# An antibody Fv against the clock protein KaiB

The target was KaiB from Flavobacteriaceae: MDDSSDGSSTTKHKFMLFVSGMSVKSGHAIENLRKICDQYLKDAYELEIIDISRDTEQAAIHQIVAIPTLIKTNPAPRRIILGDLSDKEKVLRILNIRE

The starting Fv: VH: EVQLVQSGAEVKKPGESLKISCKGSGYNFTGYVIGWVRQMPGKGLEWMGIIFLFIDLSRYSPSFQGQVTISADKSITTAYLQWSSLKASDTAMYYCARLVFSIGFDYWGQGTLVTVSS VL: DIVMTQTPLSSPVTLGQPASISCRSSQSVADDDGIEYLSWLQQRPGQPPRLLIYDASKRFSGVPDRFSGSGAGTDFTLKISRVEAEDVGVYYCMQNLQYPFTFGGGTKVEIK

Nothing was measured in the lab; all structures and outcomes were computed. Numbering is sequential along each chain. Antibody residues are marked heavy or light, and unmarked residues belong to KaiB.

The site comprised a loop at G21 to S23, a helix bearing V24 through R34, strand residues around I49, and loops carrying R54, D84 and S86. At the start, CDR-H3 lay against the helix, CDR-H2 covered M22, I30 and I49, and CDR-L3 met M22 through V24. Each design was built on the best one so far, the template, and compared with it.

## The CDR-H2 edge and the helix face

The first design changed S to E at heavy position 58, where the serine grazed M22. This likely made a much looser binder. The glutamate found no stable partner, and although heavy F54 picked up L47, the contacts did not explain the loss.

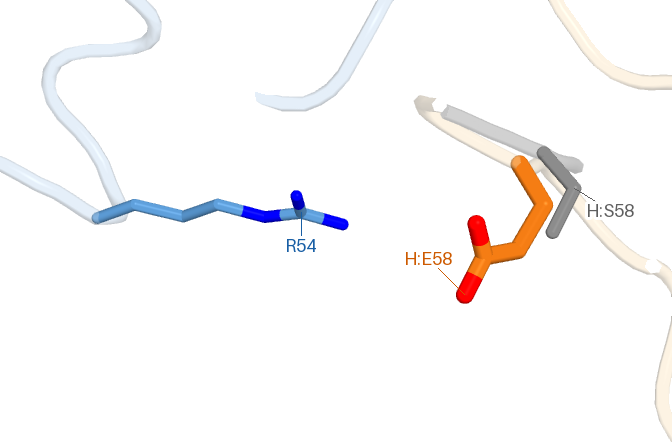
Heavy S to E at position 58 near R54, with the old side chain gray, the new one orange and KaiB blue. Here and below, any dashes link polar atoms that lie close in one sampled model; the text counts only contacts that most of the models share.

Next came S to R at heavy position 102, which hydrogen-bonded to E31 through both backbone and side chain. By the model's reckoning, this was a far weaker binder. It could not be placed reliably. Arginine can pair with glutamate, but there may have been no room for it here.

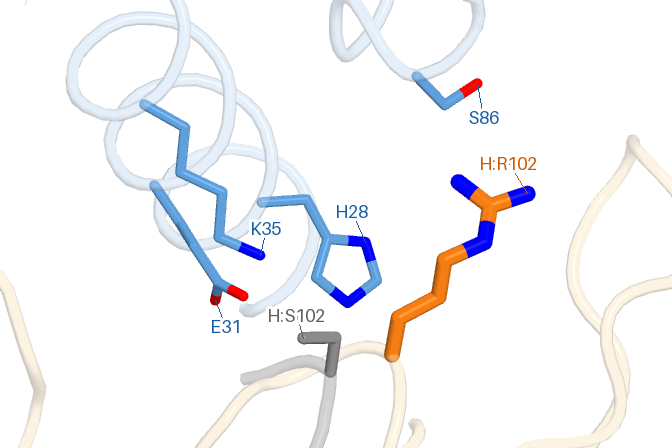
Heavy S to R at position 102, with H28, E31, K35 and S86.

## Around CDR-L3 and V24

F to A at light position 101 removed a ring that only brushed V24. The predicted effect was strongly detrimental, and the binding geometry became uncertain. The ring may have supported neighbouring loops where the two chains meet.

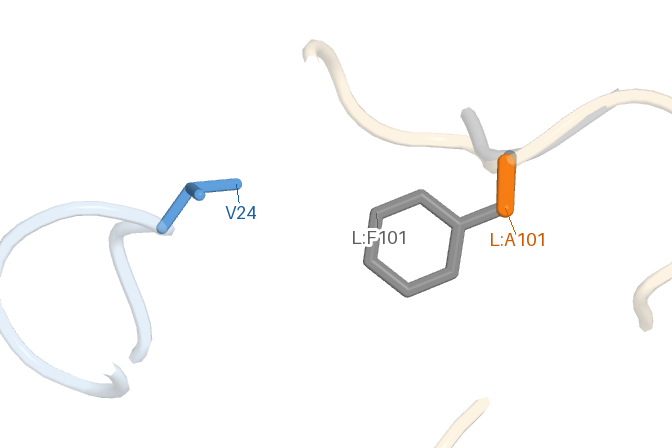
Light F to A at position 101 beside V24, with the variant laid onto the earlier pose.

One design combined T to V at heavy position 30, S to L at heavy 58 and L to W at light 97, where the old residues skimmed R34, M22 and V24, respectively. Together these likely loosened binding greatly. No dependable complex emerged, and no single substitution could be blamed.

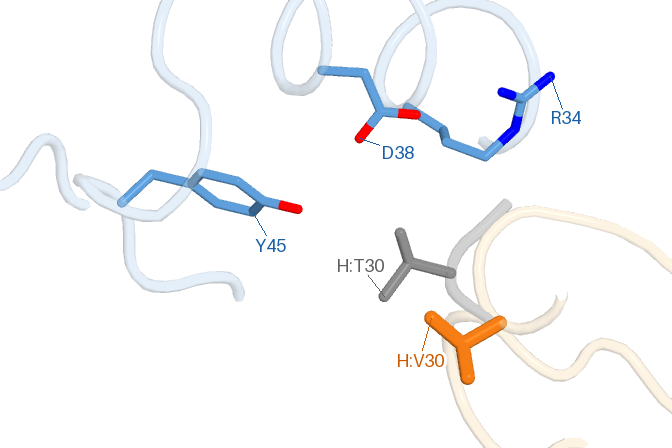
Heavy T to V at position 30, with R34, D38 and Y45.

L to T at light position 97 changed that same leucine, at the fringe of V24, on its own. The model rated it a stronger binder, and it became the template. Threonine also barely reached V24, while light D33 now sat near the like-charged D84. Neither explained the gain, though a smaller, polar residue may have suited the loop.

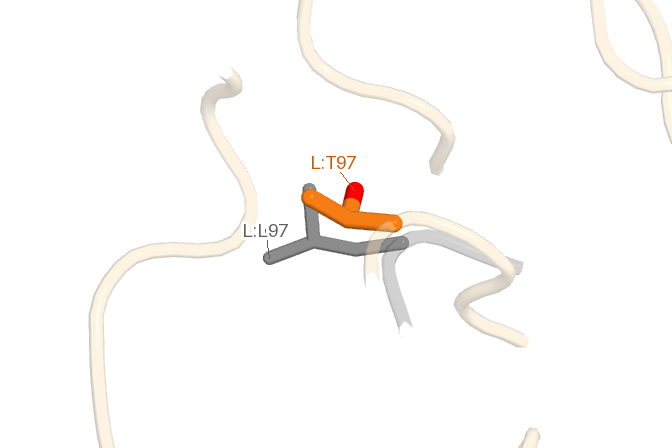
Light L to T at position 97, with no KaiB residue close enough to draw.

## The aromatic contacts from M22 to I49

The next design changed heavy N to L at position 28, I to L at 55 and F to I at 101. In the template, heavy N28 had no lasting contact and heavy I55 rested on M22 and I49. Heavy F101 lay across V24, G27, H28 and E31, with a backbone hydrogen bond to E31. The computed verdict was heavily unfavourable, with no clear placement. Losing the flat ring was a plausible cause, though not one this design isolated.

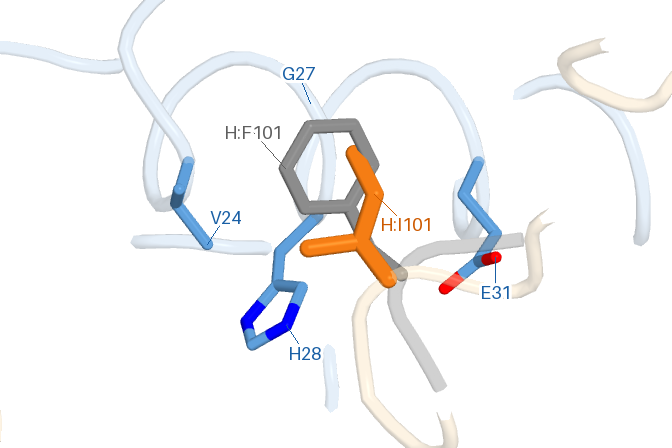
Heavy F to I at position 101, with V24, G27, H28 and E31.

Two light-chain substitutions followed, Y to L at position 37 and Y to M at 99. Light Y37 had leaned on H28, while light Y99 covered S23 and V24 and hydrogen-bonded to the M22 backbone. The pair likely gave a much looser binder. Leucine scarcely reached H28 and methionine kept only V24, while heavy R59 replaced heavy I55 against M22. Thinner packing and the missing hydrogen bond probably contributed.

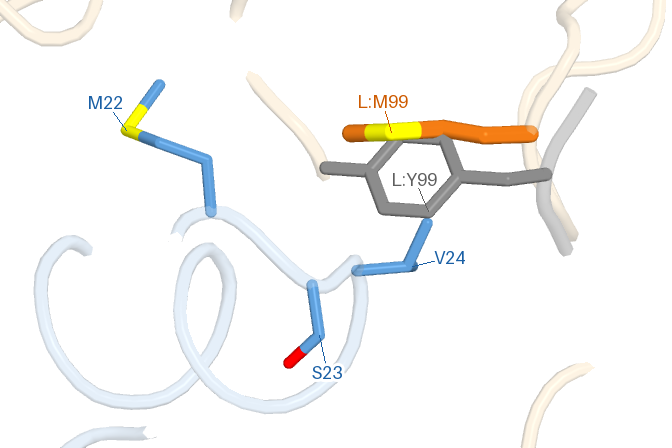
Light Y to M at position 99, with M22, S23 and V24.

In the heavy chain, F to N at position 52 came with D to S at 56 and L to V at 57. The phenylalanine had contacted M22, the aspartate had grazed R54, and the leucine had spanned G21, M22 and R54. By the model's reckoning, this bound about as well as the template, which was kept. Heavy S56 had no regular partner, but heavy N52 and V57 still met M22, now joined by heavy F101. That shared coverage may have compensated for the smaller side chains.

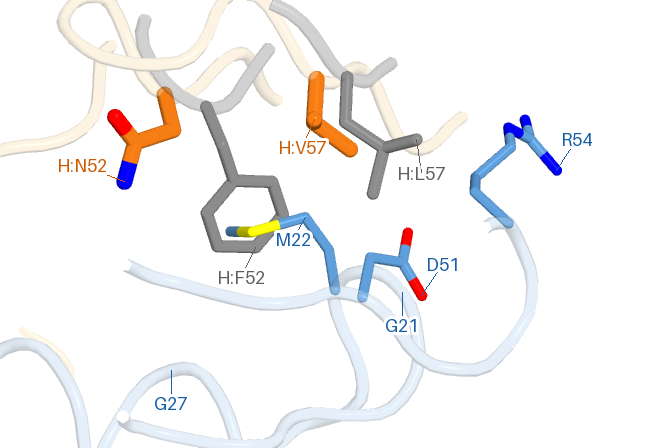
Heavy L to V at position 57 and F to N at 52, with G21, M22, G27, D51 and R54.

Another design took F to K at heavy position 101, S to H at heavy 102 and Y to I at light 99. These residues had covered S23 and the helix and supplied hydrogen bonds to E31 and M22. The prediction was severely detrimental. With no trustworthy arrangement to inspect, the three effects could not be separated.

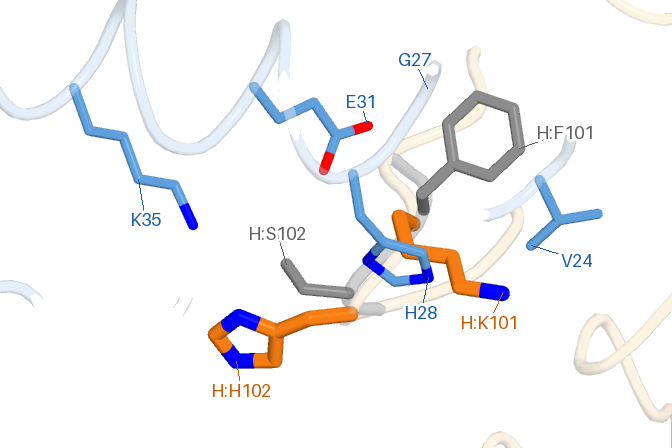
Heavy F to K at position 101 and S to H at 102, laid onto the earlier pose, with V24, G27, H28, E31 and K35.

F to H at heavy position 101 exchanged only the ring lying over V24, G27, H28 and E31. It likely made the binder far looser. Histidine kept those contacts and even added a hydrogen bond to E31, and heavy F54 gained L47, but heavy S102 lost its backbone bond to E31. The patch seemed to prefer a nonpolar ring, perhaps because burying histidine costs more in lost hydration.

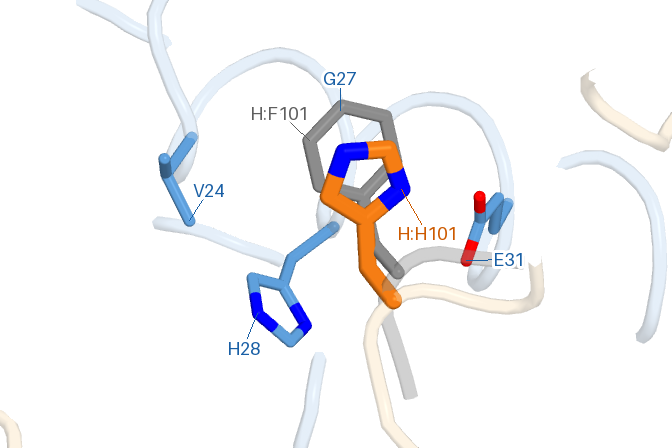
Heavy F to H at position 101, with V24, G27, H28 and E31.

F to M at heavy position 54 was combined with D to N at light 32 and Q to L at light 98. The originals had, respectively, packed against I49, formed a salt bridge with K25 and brushed V24. The model found this about as good a binder as the template, and it was not carried forward. Methionine retained I49, while asparagine only grazed K25 and leucine stayed marginal at V24. Apparently neither that ring nor the salt bridge was essential in this combination.

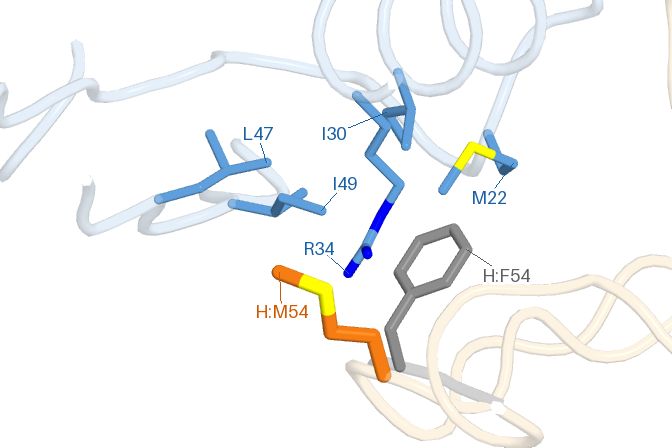
Heavy F to M at position 54, with M22, I30, R34, L47 and I49.

Then came F to N at heavy position 101, on the helix face, with Q to W at light 98, on the margin of V24. The computed effect was very damaging, and no settled pose emerged. Asparagine probably could not replace the broad nonpolar ring, although the tryptophan may also have hurt.

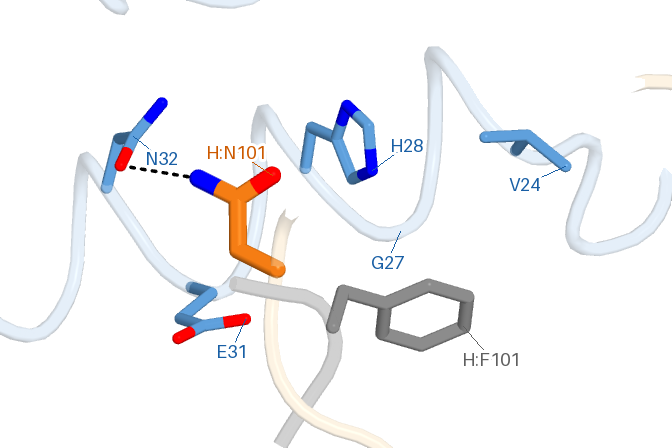
Heavy F to N at position 101, with V24, G27, H28, E31 and N32.

Three aromatics changed together: F to I at heavy position 52, Y to W at light 99 and F to P at light 101. Between them they had enclosed M22 through V24. This likely loosened binding substantially, and the antibody shifted. Isoleucine met M22 and I30, tryptophan touched M22 without the hydrogen bond, and proline lost V24. Heavy F54 left I49, heavy I55 and L57 left M22, and light Y37 reached V24. Heavy R59 paired with D51 but approached the like-charged R54. The new contacts apparently did not repay those lost.

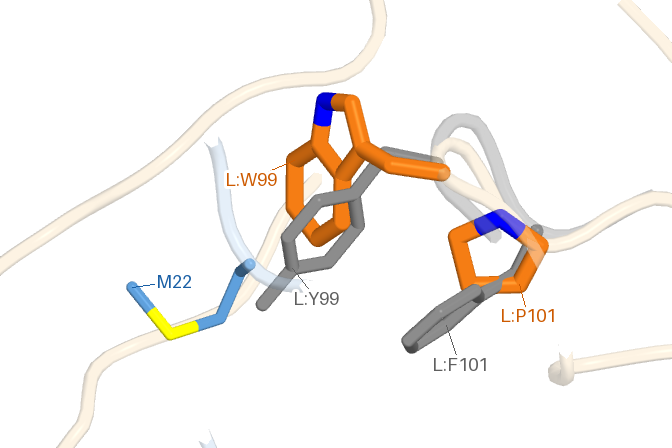
Light Y to W at position 99 and F to P at 101 near M22, with the old binder laid onto the new pose.

F to T at heavy position 101, alone, put a short, branched residue where the ring had covered the helix. By the model's reckoning, it was a much weaker binder, with no reliable placement. Because G27 lacks a side chain, it probably left a shallow hollow that threonine could not fill.

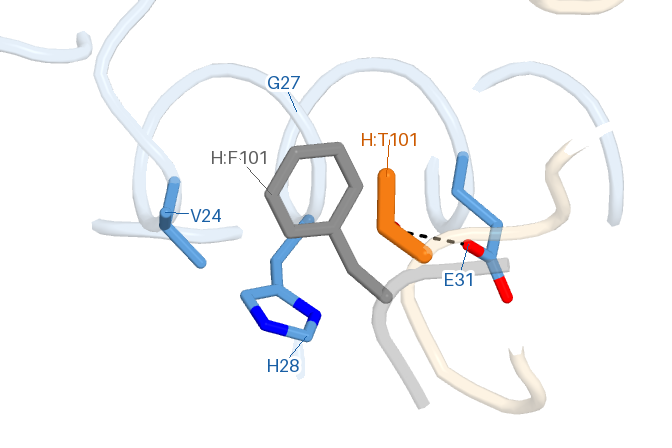
Heavy F to T at position 101, with V24, G27, H28 and E31.

## The rim at R34, R54 and D84

G to H at heavy position 31 came with F to E at heavy 54 and Y to R at light 37. The glycine had barely reached R34, the phenylalanine had rested on I49, and the tyrosine on H28. The predicted effect was beneficial, and this became the template. Heavy H31 packed against R34 and hydrogen-bonded to it, while heavy E54 gave it a salt bridge. Light R37 only skimmed H28. Elsewhere, heavy F52 took over I49, heavy D56 gained a backbone hydrogen bond to R54, and heavy I55 left M22. Engaging R34 was the likeliest reason, though no substitution was tested alone.

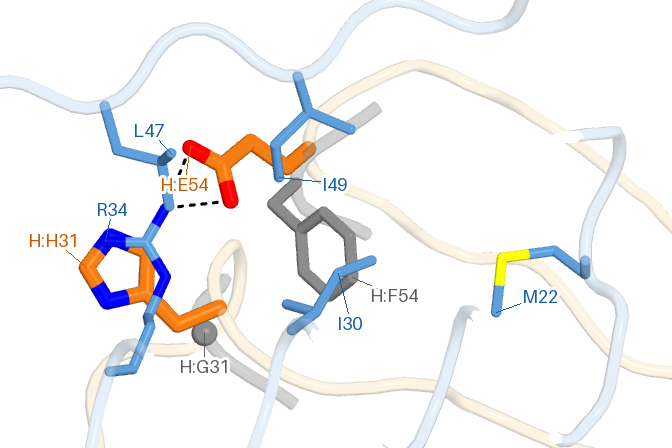
Heavy F to E at position 54 and G to H at 31, with M22, I30, R34, L47 and I49.

D to S at heavy position 56 was paired with D to N at light 33. The heavy aspartate had bonded to R54 through its backbone; the light one had hydrogen-bonded to S86 while sitting near D84. The pair likely made a tighter binder and was kept. Heavy S56 preserved the backbone bond, and light N33 hydrogen-bonded to both D84 and S86. Heavy R59 gained a bond to the G21 backbone, while light Y99 lost its packing against M22. Turning charge repulsion into a hydrogen bond plausibly helped, but the serine may have contributed too.

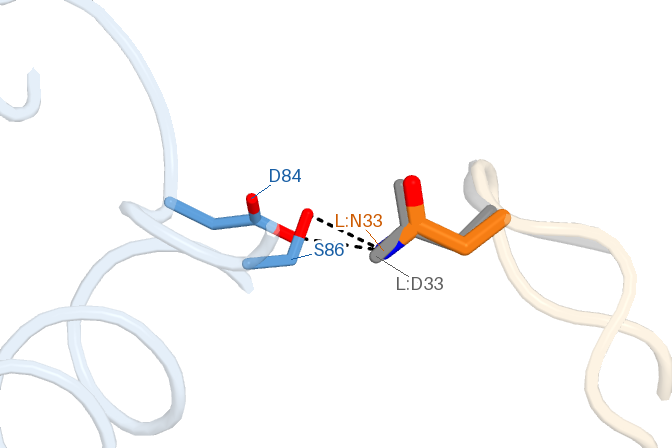
Light D to N at position 33, with D84 and S86.

## The whole interface

That last design was the best overall, predicted to bind far better than the start: VH: EVQLVQSGAEVKKPGESLKISCKGSGYNFTHYVIGWVRQMPGKGLEWMGIIFLEISLSRYSPSFQGQVTISADKSITTAYLQWSSLKASDTAMYYCARLVFSIGFDYWGQGTLVTVSS VL: DIVMTQTPLSSPVTLGQPASISCRSSQSVADDNGIERLSWLQQRPGQPPRLLIYDASKRFSGVPDRFSGSGAGTDFTLKISRVEAEDVGVYYCMQNTQYPFTFGGGTKVEIK

It carried heavy H31, E54 and S56 and light N33, R37 and T97, and its interface was modelled with confidence.

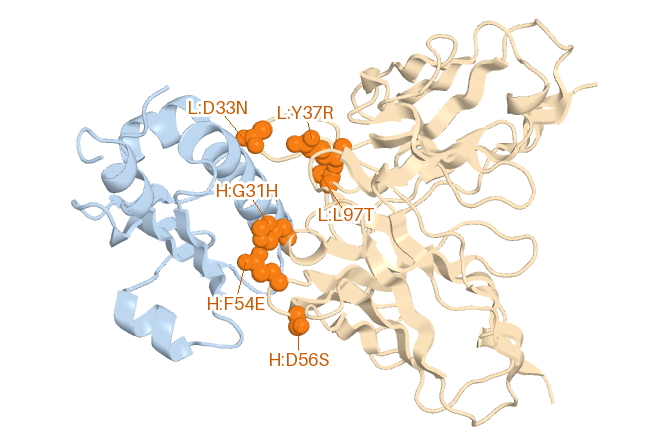
The final complex, with KaiB pale blue, the antibody pale orange and the side chains that differ from the start as orange spheres.

For this site, the predictions favoured phenylalanine at heavy 101 over G27, with a small serine at heavy 102 and both backbones bonded to E31. They also favoured keeping the phenylalanine at light 101 and using threonine rather than leucine at light 97. Tyrosine at light 99, bonded to the M22 backbone, looked important, although it was only changed alongside other residues. Heavy 52 and 57 packed around M22 but tolerated smaller side chains.

At the rim, where the evidence came from combined substitutions, the predictions favoured hydrogen-bonding and acidic partners for R34 at heavy 31 and 54, and a neutral amide rather than an acid at light 33, facing D84. They argued against polar or small residues at heavy 101, arginine at heavy 102, glutamate at heavy 58, and stripping the rings from CDR-L3.